Designing a minibinder against a cupin domain protein

The target is a cupin domain protein from Alphaproteobacteria.

Target sequence: MFELDMTEGWEPVPDTTGIAQKPLSGNFDEANAQGYRTRCVRVAPGGETDEPFVHAYWEEVFVLEGTLTSKADGTSVTAPAYVIRPPGTPHGPILSEGGCVLIEFQYFSDRSLGMREHLDHMALGESGGAN

Starting binder, 89 residues: GEPVRIEISARVDDDGELQPTVRLRKGDFTYIFDFNREYEDEILARASRVLSSVSSSNIKLPPSFKADDNGANPEEFLKLFQRVMELIR

Folding the sequences together gives this model.
Amino acid sequence: MFELDMTEGWEPVPDTTGIAQKPLSGNFDEANAQGYRTRCVRVAPGGETDEPFVHAYWEEVFVLEGTLTSKADGTSVTAPAYVIRPPGTPHGPILSEGGCVLIEFQYFSDRSLGMREHLDHMALGESGGAN
Amino acid sequence: GEPVRIEISARVDDDGELQPTVRLRKGDFTYIFDFNREYEDEILARASRVLSSVSSSNIKLPPSFKADDNGANPEEFLKLFQRVMELIR
């Protein structure tokens, strides 16, 4: 158990606006569809992504502060909140007008390679990003 | 006790597959369960403790449900809704 250091260790999330991540644990190997990670994510006010995406891993998200909005349908979730999303579920793009802080758990399972191949066949096989 | 509010909605993805979402609010806390057909039983099992802790007596199909022109199957969505309702009784 450790306390989070919210001042250092942030790195930008590629292909996003105003979104940073802080890896906490894990051995996430997205290229090989293996492993898991726990990370903290911070979205600055006005932070967003531009494209929806889908991935072959499970995702669990705790919204600790602020509000996260889906640009696809305008729905929002405000802290405190918990989200769980199985592999192959399209989601995003996201926006956080006021900013938010999340903890994310992302993990591949026995079925991940098959799901990855399915997503690649359907031209939906993008992964990574803040959410 | 505090009111429990539940909204169930769905979208049809590019493959024509139904992608339901269950949004549950109790007090200030919001739970969101995204479902898909491939992992339906697994997500229900993972969410069952939370879902089983709420009363279902006043739950209605929310107005945001849409079986749009992209071929959503209302019967499949209704079956998922019934399974979710059994968990949240």

The site centres on a target strand running from A81 to R85 and the loop that follows, P86 to P90. Nearby lie the target's W58, E60 and Y107, and the helical residues R111, M115 and M122. The binder's third strand pairs with the target strand through backbone hydrogen bonds, while its first helix rests against target W58 and I84.

Nothing here is measured; all structures and outcomes are computed. Each design is compared with the parent sequence, the best one so far, and every change is made in the binder.

Can I order Y31I/E38Q/R46W without worrying about losing binding?

Prediction: No, binding likely drops sharply. In the parent sequence, Y31 lies against target Y82, E38 forms a salt bridge with target R111, and R46 rests on target W58 and I84 while hydrogen-bonding to Y107. The changes remove an aromatic ring and two charges, but the variant has no reliable modelled pose, so the cause is unresolved.

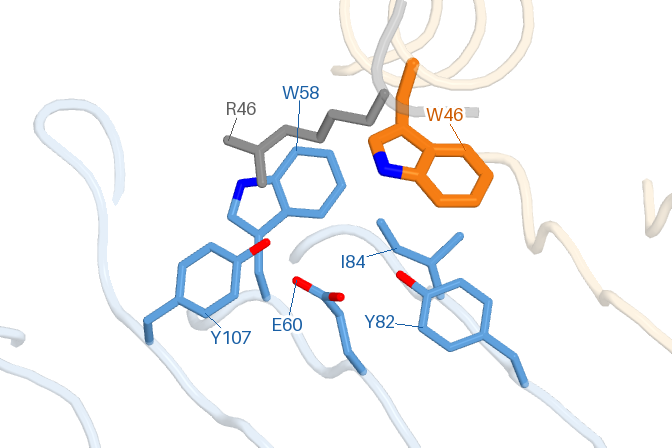
R46W near target W58, E60, I84 and Y107, with the old side chain gray, the new one orange and target residues blue. These views use one predicted model apiece and draw its polar contacts as dashes; only those that persist from model to model count as bonds in the text.

Relative to the parent sequence, is F33Y/F35I/Y39L a tighter or a looser binder?

Prediction: Much looser. On the binder's pairing strand, F33 covers target I84 and F35 grazes target P86, while loop residue Y39 nestles among target W58, P86, P87, R111 and M115. Leucine may fill that space less well than a flat ring, though no dependable pose emerges to test the idea.

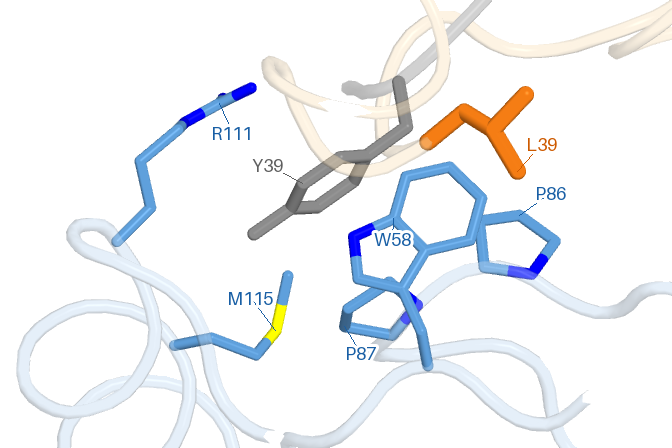
Y39L overlaid on the earlier design's pose, with target W58, P86, P87, R111 and M115.

In which direction does T30H/Y31K/Y39F push binding?

Prediction: Steeply downward. Binder T30 normally touches target V77 and pairs with the backbone of P80 and Y82. Beside it, lysine replaces the ring that meets target Y82, while position 39 loses only its hydroxyl. The variant cannot be placed with confidence, and any of these changes could be responsible.

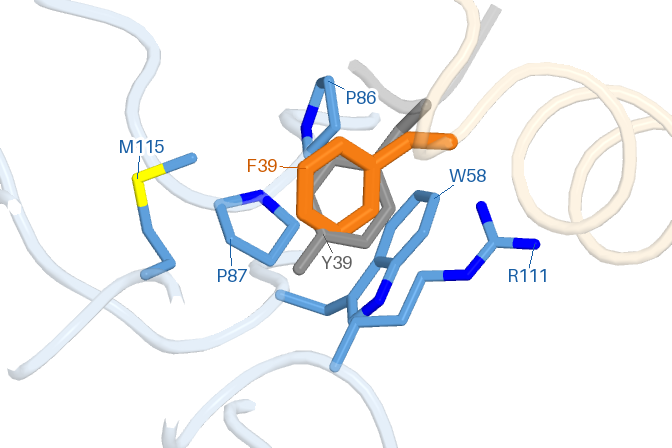
Y39F beside target W58, P86, P87, R111 and M115.

Is I32V/D34Q/Y39H neutral as far as binding goes?

Prediction: No, it is highly beneficial. V32 preserves isoleucine's strand pairing and its contact with target V77 and V83. Q34 replaces the salt bridge to target R85 with a hydrogen bond. The smaller ring of H39 stays against target W58, P86 and P87 but lets go of R111 and M115.

Elsewhere, binder R46 gains a salt bridge with target E60, and binder R11 loses its hydrogen bond to the backbone of target P90. Smaller side chains may let the binder settle more closely, but no single change can be credited. This design becomes the parent sequence.

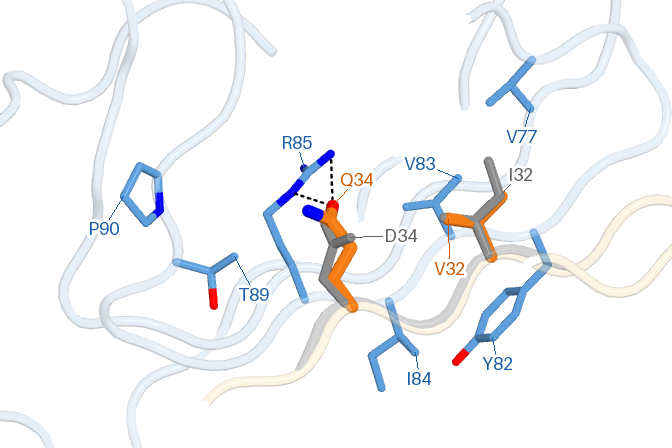
D34Q and I32V along target V77, Y82, V83, I84, R85 and T89.

What is the binding consequence of D15H/Q19H/E38Q?

Prediction: Decline. The histidines keep their predecessors' contacts, H15 with target M122 and H19 with target P90. Q38, where glutamate only brushed the target, makes a backbone hydrogen bond to R111 and leans on M115. Binder R11 also reaches target H91 and G92. These added contacts do not explain the setback.

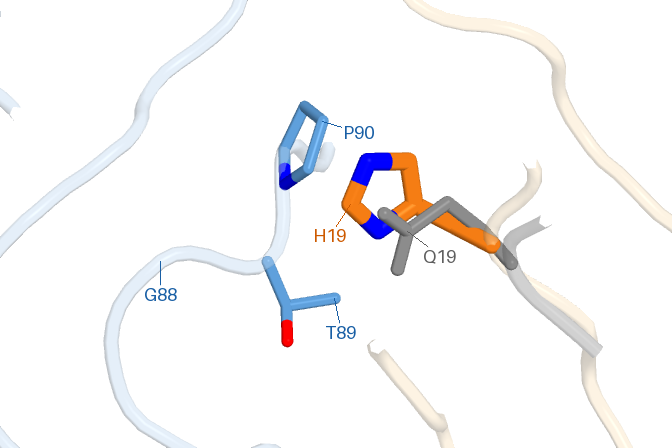
Q19H next to target G88, T89 and P90.

Can I order F35Y/E42L without worrying about losing binding?

Prediction: No, expect a large loss. Binder F35 only skims target P86 and T89, and E42, in the first helix, lies against target W58. Leucine might seem a natural partner for tryptophan, yet the variant yields no trustworthy pose. Either the lost charge or the added hydroxyl could matter.

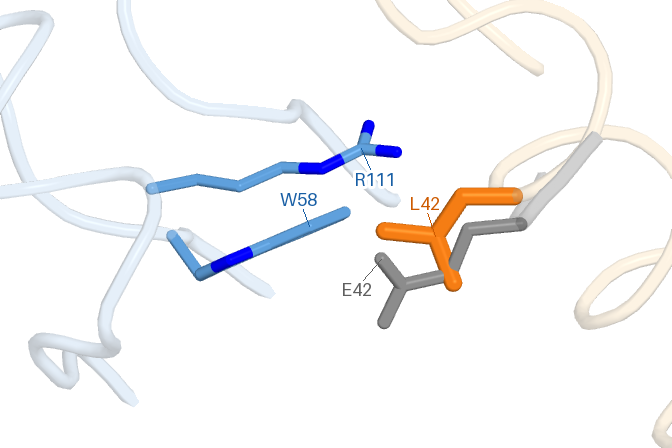
E42L with target W58 and R111.

Does Q34E/R46K bind more tightly or more loosely than the parent sequence?

Prediction: More loosely. E34 forms a salt bridge with target R85 but loses contact with T89. K46 still lies on target W58 and I84, without arginine's bonds to E60 and Y107. Binder I43 also leaves target P86, although R11 regains its hydrogen bond to P90. Lysine's shorter reach and single amino group may make it a poor substitute, but its effect is not isolated.

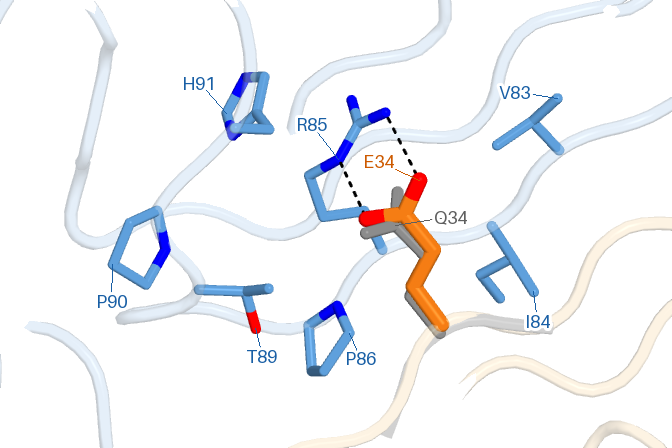
Q34E among target V83, I84, R85, P86 and T89.

Which way does F35L/E38I/R46E move binding?

Prediction: Far downward. Binder F35 and E38 touch the target only lightly in the parent sequence, whereas R46 pairs with target E60. Glutamate at 46 would plausibly turn that attraction into repulsion, though the lack of a credible pose leaves this an inference.

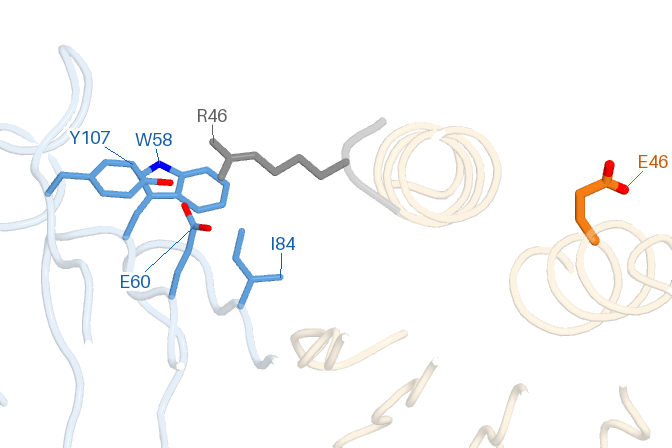
R46E overlaid on the earlier design's pose, with target W58, E60, I84 and Y107.

Is N36Q/K66T neutral for binding?

Prediction: No, it is strongly detrimental. Binder loop residue N36 hydrogen-bonds to target T89 and the backbone of P87. The longer glutamine instead bonds to the backbone of target G88 and presses against P86 and G88. Position 66 has no stable target contact either way, which suggests that asparagine's precise fit matters.

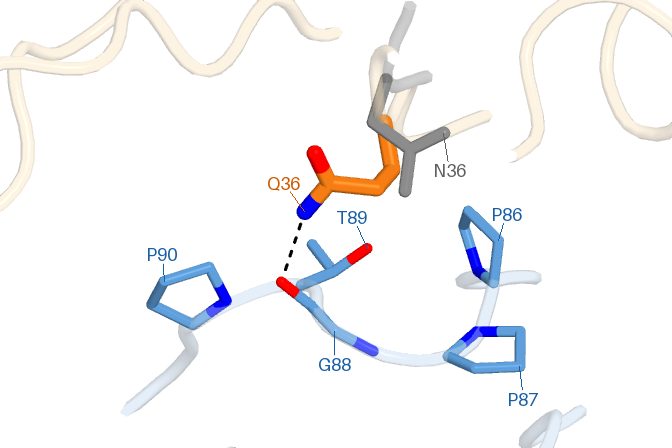
N36Q at the target loop from P86 to P90.

What verdict describes the effect of A10G/S56P on binding?

Prediction: Negligible. Binder position 10, in the first strand, and position 56, in a loop, make no lasting target contact before or after. Glycine generally loosens a backbone and proline stiffens it, but together they make little difference here, and the parent sequence is kept.

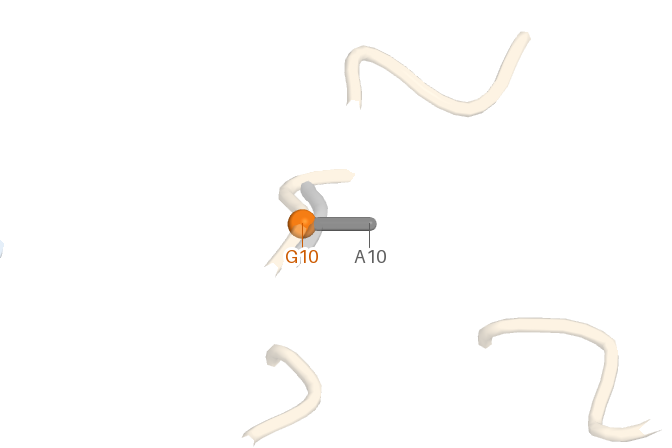
A10G, with no target residue close enough to be drawn.

Can I order E7T/P74K without worrying about losing binding?

Prediction: Yes, binding should improve. Neither position holds a contact with the target, so the interface does not explain the gain. Threonine generally suits a strand, as at 7, and lysine a helix, as at 74, so the binder's own fold may benefit. Both changes enter the parent sequence.

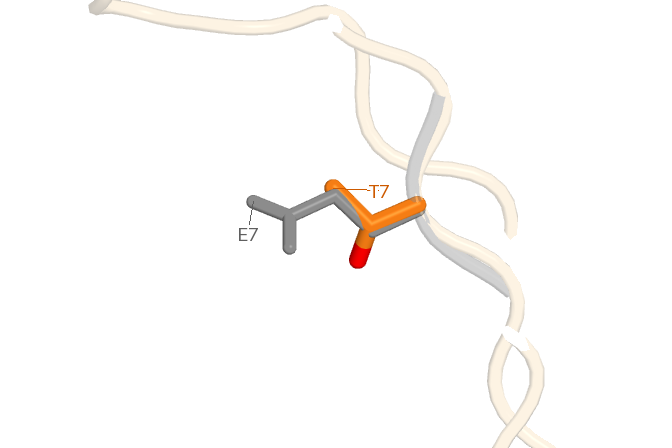
E7T, with no target residue near enough to appear.

Relative to the parent sequence, is Y31F/Q34E/R46A tighter or looser?

Prediction: Looser. F31 keeps the contact with target Y82, and E34 forms a salt bridge to target R85 and touches V83. Alanine at 46, however, gives up all of arginine's contacts with target W58, E60, I84 and Y107. That is a plausible cause, although Q34E may contribute.

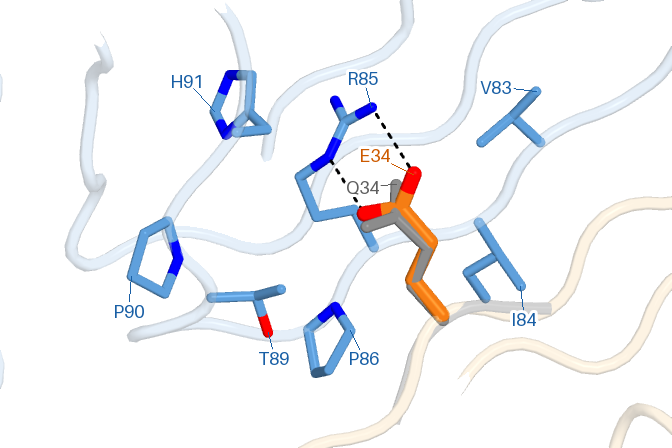
Q34E beside target V83, I84, R85 and T89.

In which direction does D15N/S56P/P62S push binding?

Prediction: Upward. Binder N15 brushes target M122 just as aspartate did, and positions 56 and 62 have no steady hold on the target. The contacts offer no explanation. S56P earlier appeared in a design with little net effect, but that does not establish which change helps here. All three join the parent sequence.

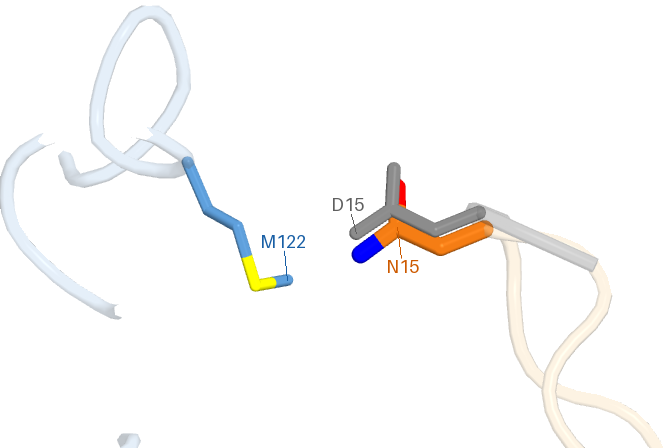
D15N near target M122.

Is D13N/F33Y/R46P neutral as far as binding goes?

Prediction: No, it is severely detrimental. N13 loses a faint contact with target P90, while Y33 still covers target I84. P46 abandons the target's W58, E60, I84 and Y107, and proline, lacking a backbone NH, may also distort the binder's first helix.

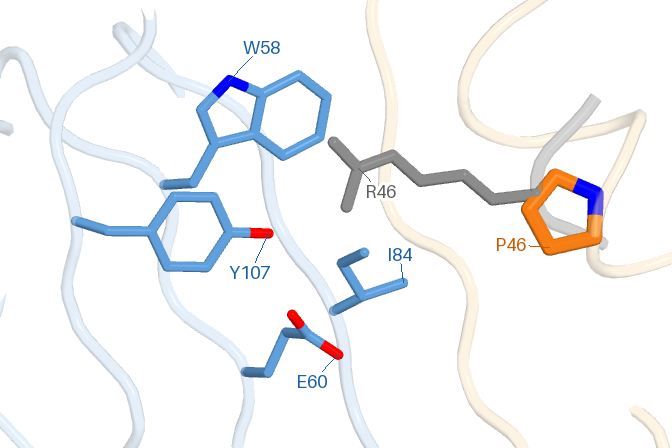
R46P with target W58, E60, I84 and Y107.

What does F29I/R46L do to binding?

Prediction: Decline. At the start of the pairing strand, F29 spreads across target P80, A81 and Y82, whereas isoleucine reaches only P80. L46 merely grazes target I84 and cannot make arginine's polar bonds. Both changes thin the interface, so both may contribute.

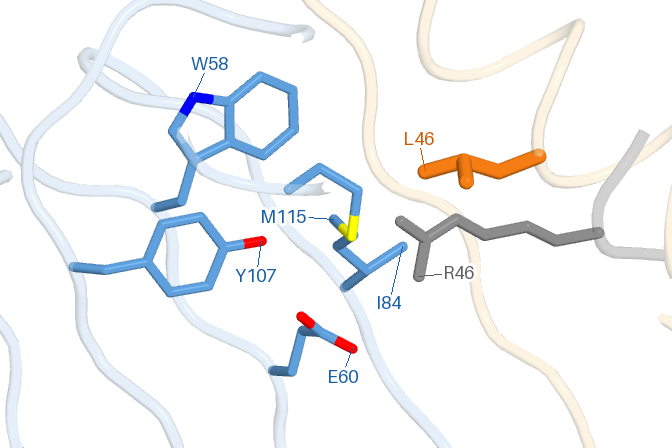
R46L among target W58, E60, I84, Y107 and M115.

Can I order R23V/F35Y/E38F without worrying about losing binding?

Prediction: No, binding likely falls a long way. V23, in the binder's second strand, loses arginine's hydrogen bond to the backbone of target S76, and Y35 remains only lightly engaged with target P86 and T89. F38 gains a backbone hydrogen bond to target R111 and contacts with M115 and H118, and binder N15 settles onto target M122. Binder R46, however, loses its salt bridge to target E60. The new contacts may come at the cost of a better seating at the centre.

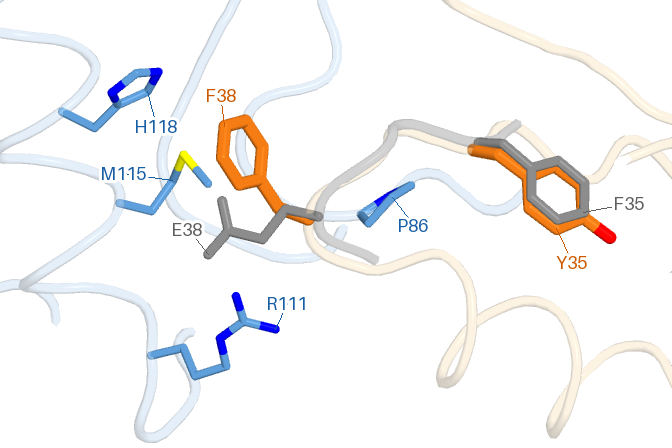
E38F and F35Y near target P86, R111, M115 and H118.

Is V32L/N36Y/E42M a tighter or a looser binder than the parent sequence?

Prediction: Much looser. L32 keeps the strand pairing and the contact with target V83, and M42 still meets target W58. Y36 lies across target G88, T89 and P90 without asparagine's hydrogen bonds, and binder R46 slips off target W58. As with N36Q, disturbed bonding to the target loop is a plausible, though not isolated, cause.

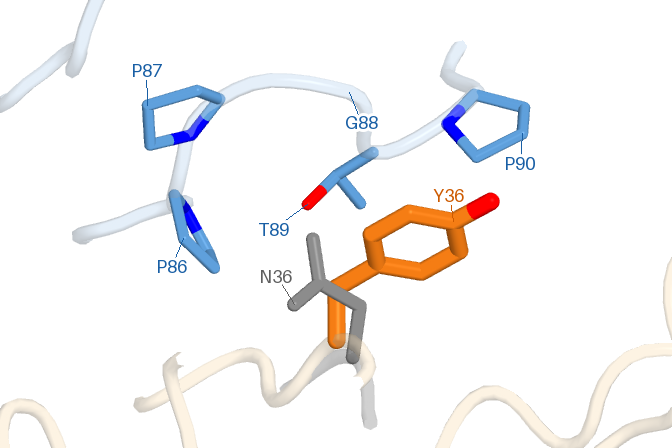
N36Y against the target loop from P86 to P90.

The best design overall carries E7T/D15N/I32V/D34Q/Y39H/S56P/P62S/P74K. It is predicted to bind far better than the starting binder, with a confidently modelled interface.

Final sequence: GEPVRITISARVDDNGELQPTVRLRKGDFTYVFQFNREHEDEILARASRVLSSVSPSNIKLSPSFKADDNGANKEEFLKLFQRVMELIR

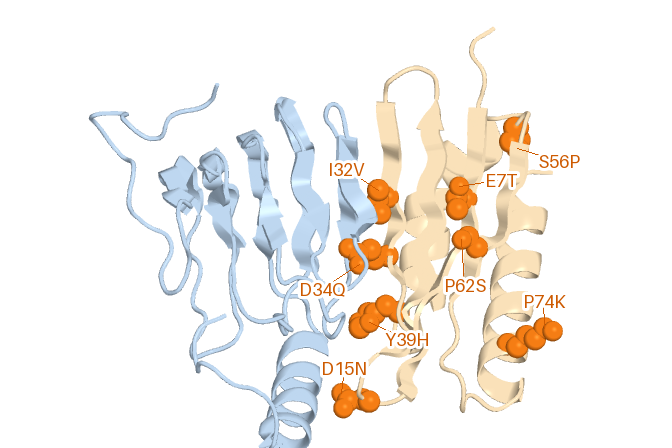
The final complex, with the target pale blue, the binder pale orange and side chains that differ from the start as orange spheres.

The predictions favor a binder strand that pairs, through positions 30, 32 and 34, with the backbone of target P80, Y82 and I84. Aromatic F29, Y31 and F33 cover the target's P80 to Y82 stretch and I84. They also favor, as a set, a compact valine at 32 against target V83, a neutral glutamine at 34 bonding to target R85, and histidine at 39 against target W58, P86 and P87. Around this core, binder Q19 meets target P90, R23 bonds to target S76, and E42 and I43 rest on target W58.

Two polar residues look especially worth keeping: binder N36, whose short amide fits target P87 and T89, and binder R46, which lies over target W58 and I84 while reaching E60 and Y107. Every design replacing either is predicted to bind worse, as is every design altering binder F35 or E38, though always alongside other changes. The predictions thus argue against those replacements, and against giving up central hydrogen bonds and salt bridges for extra contact with the target's helices.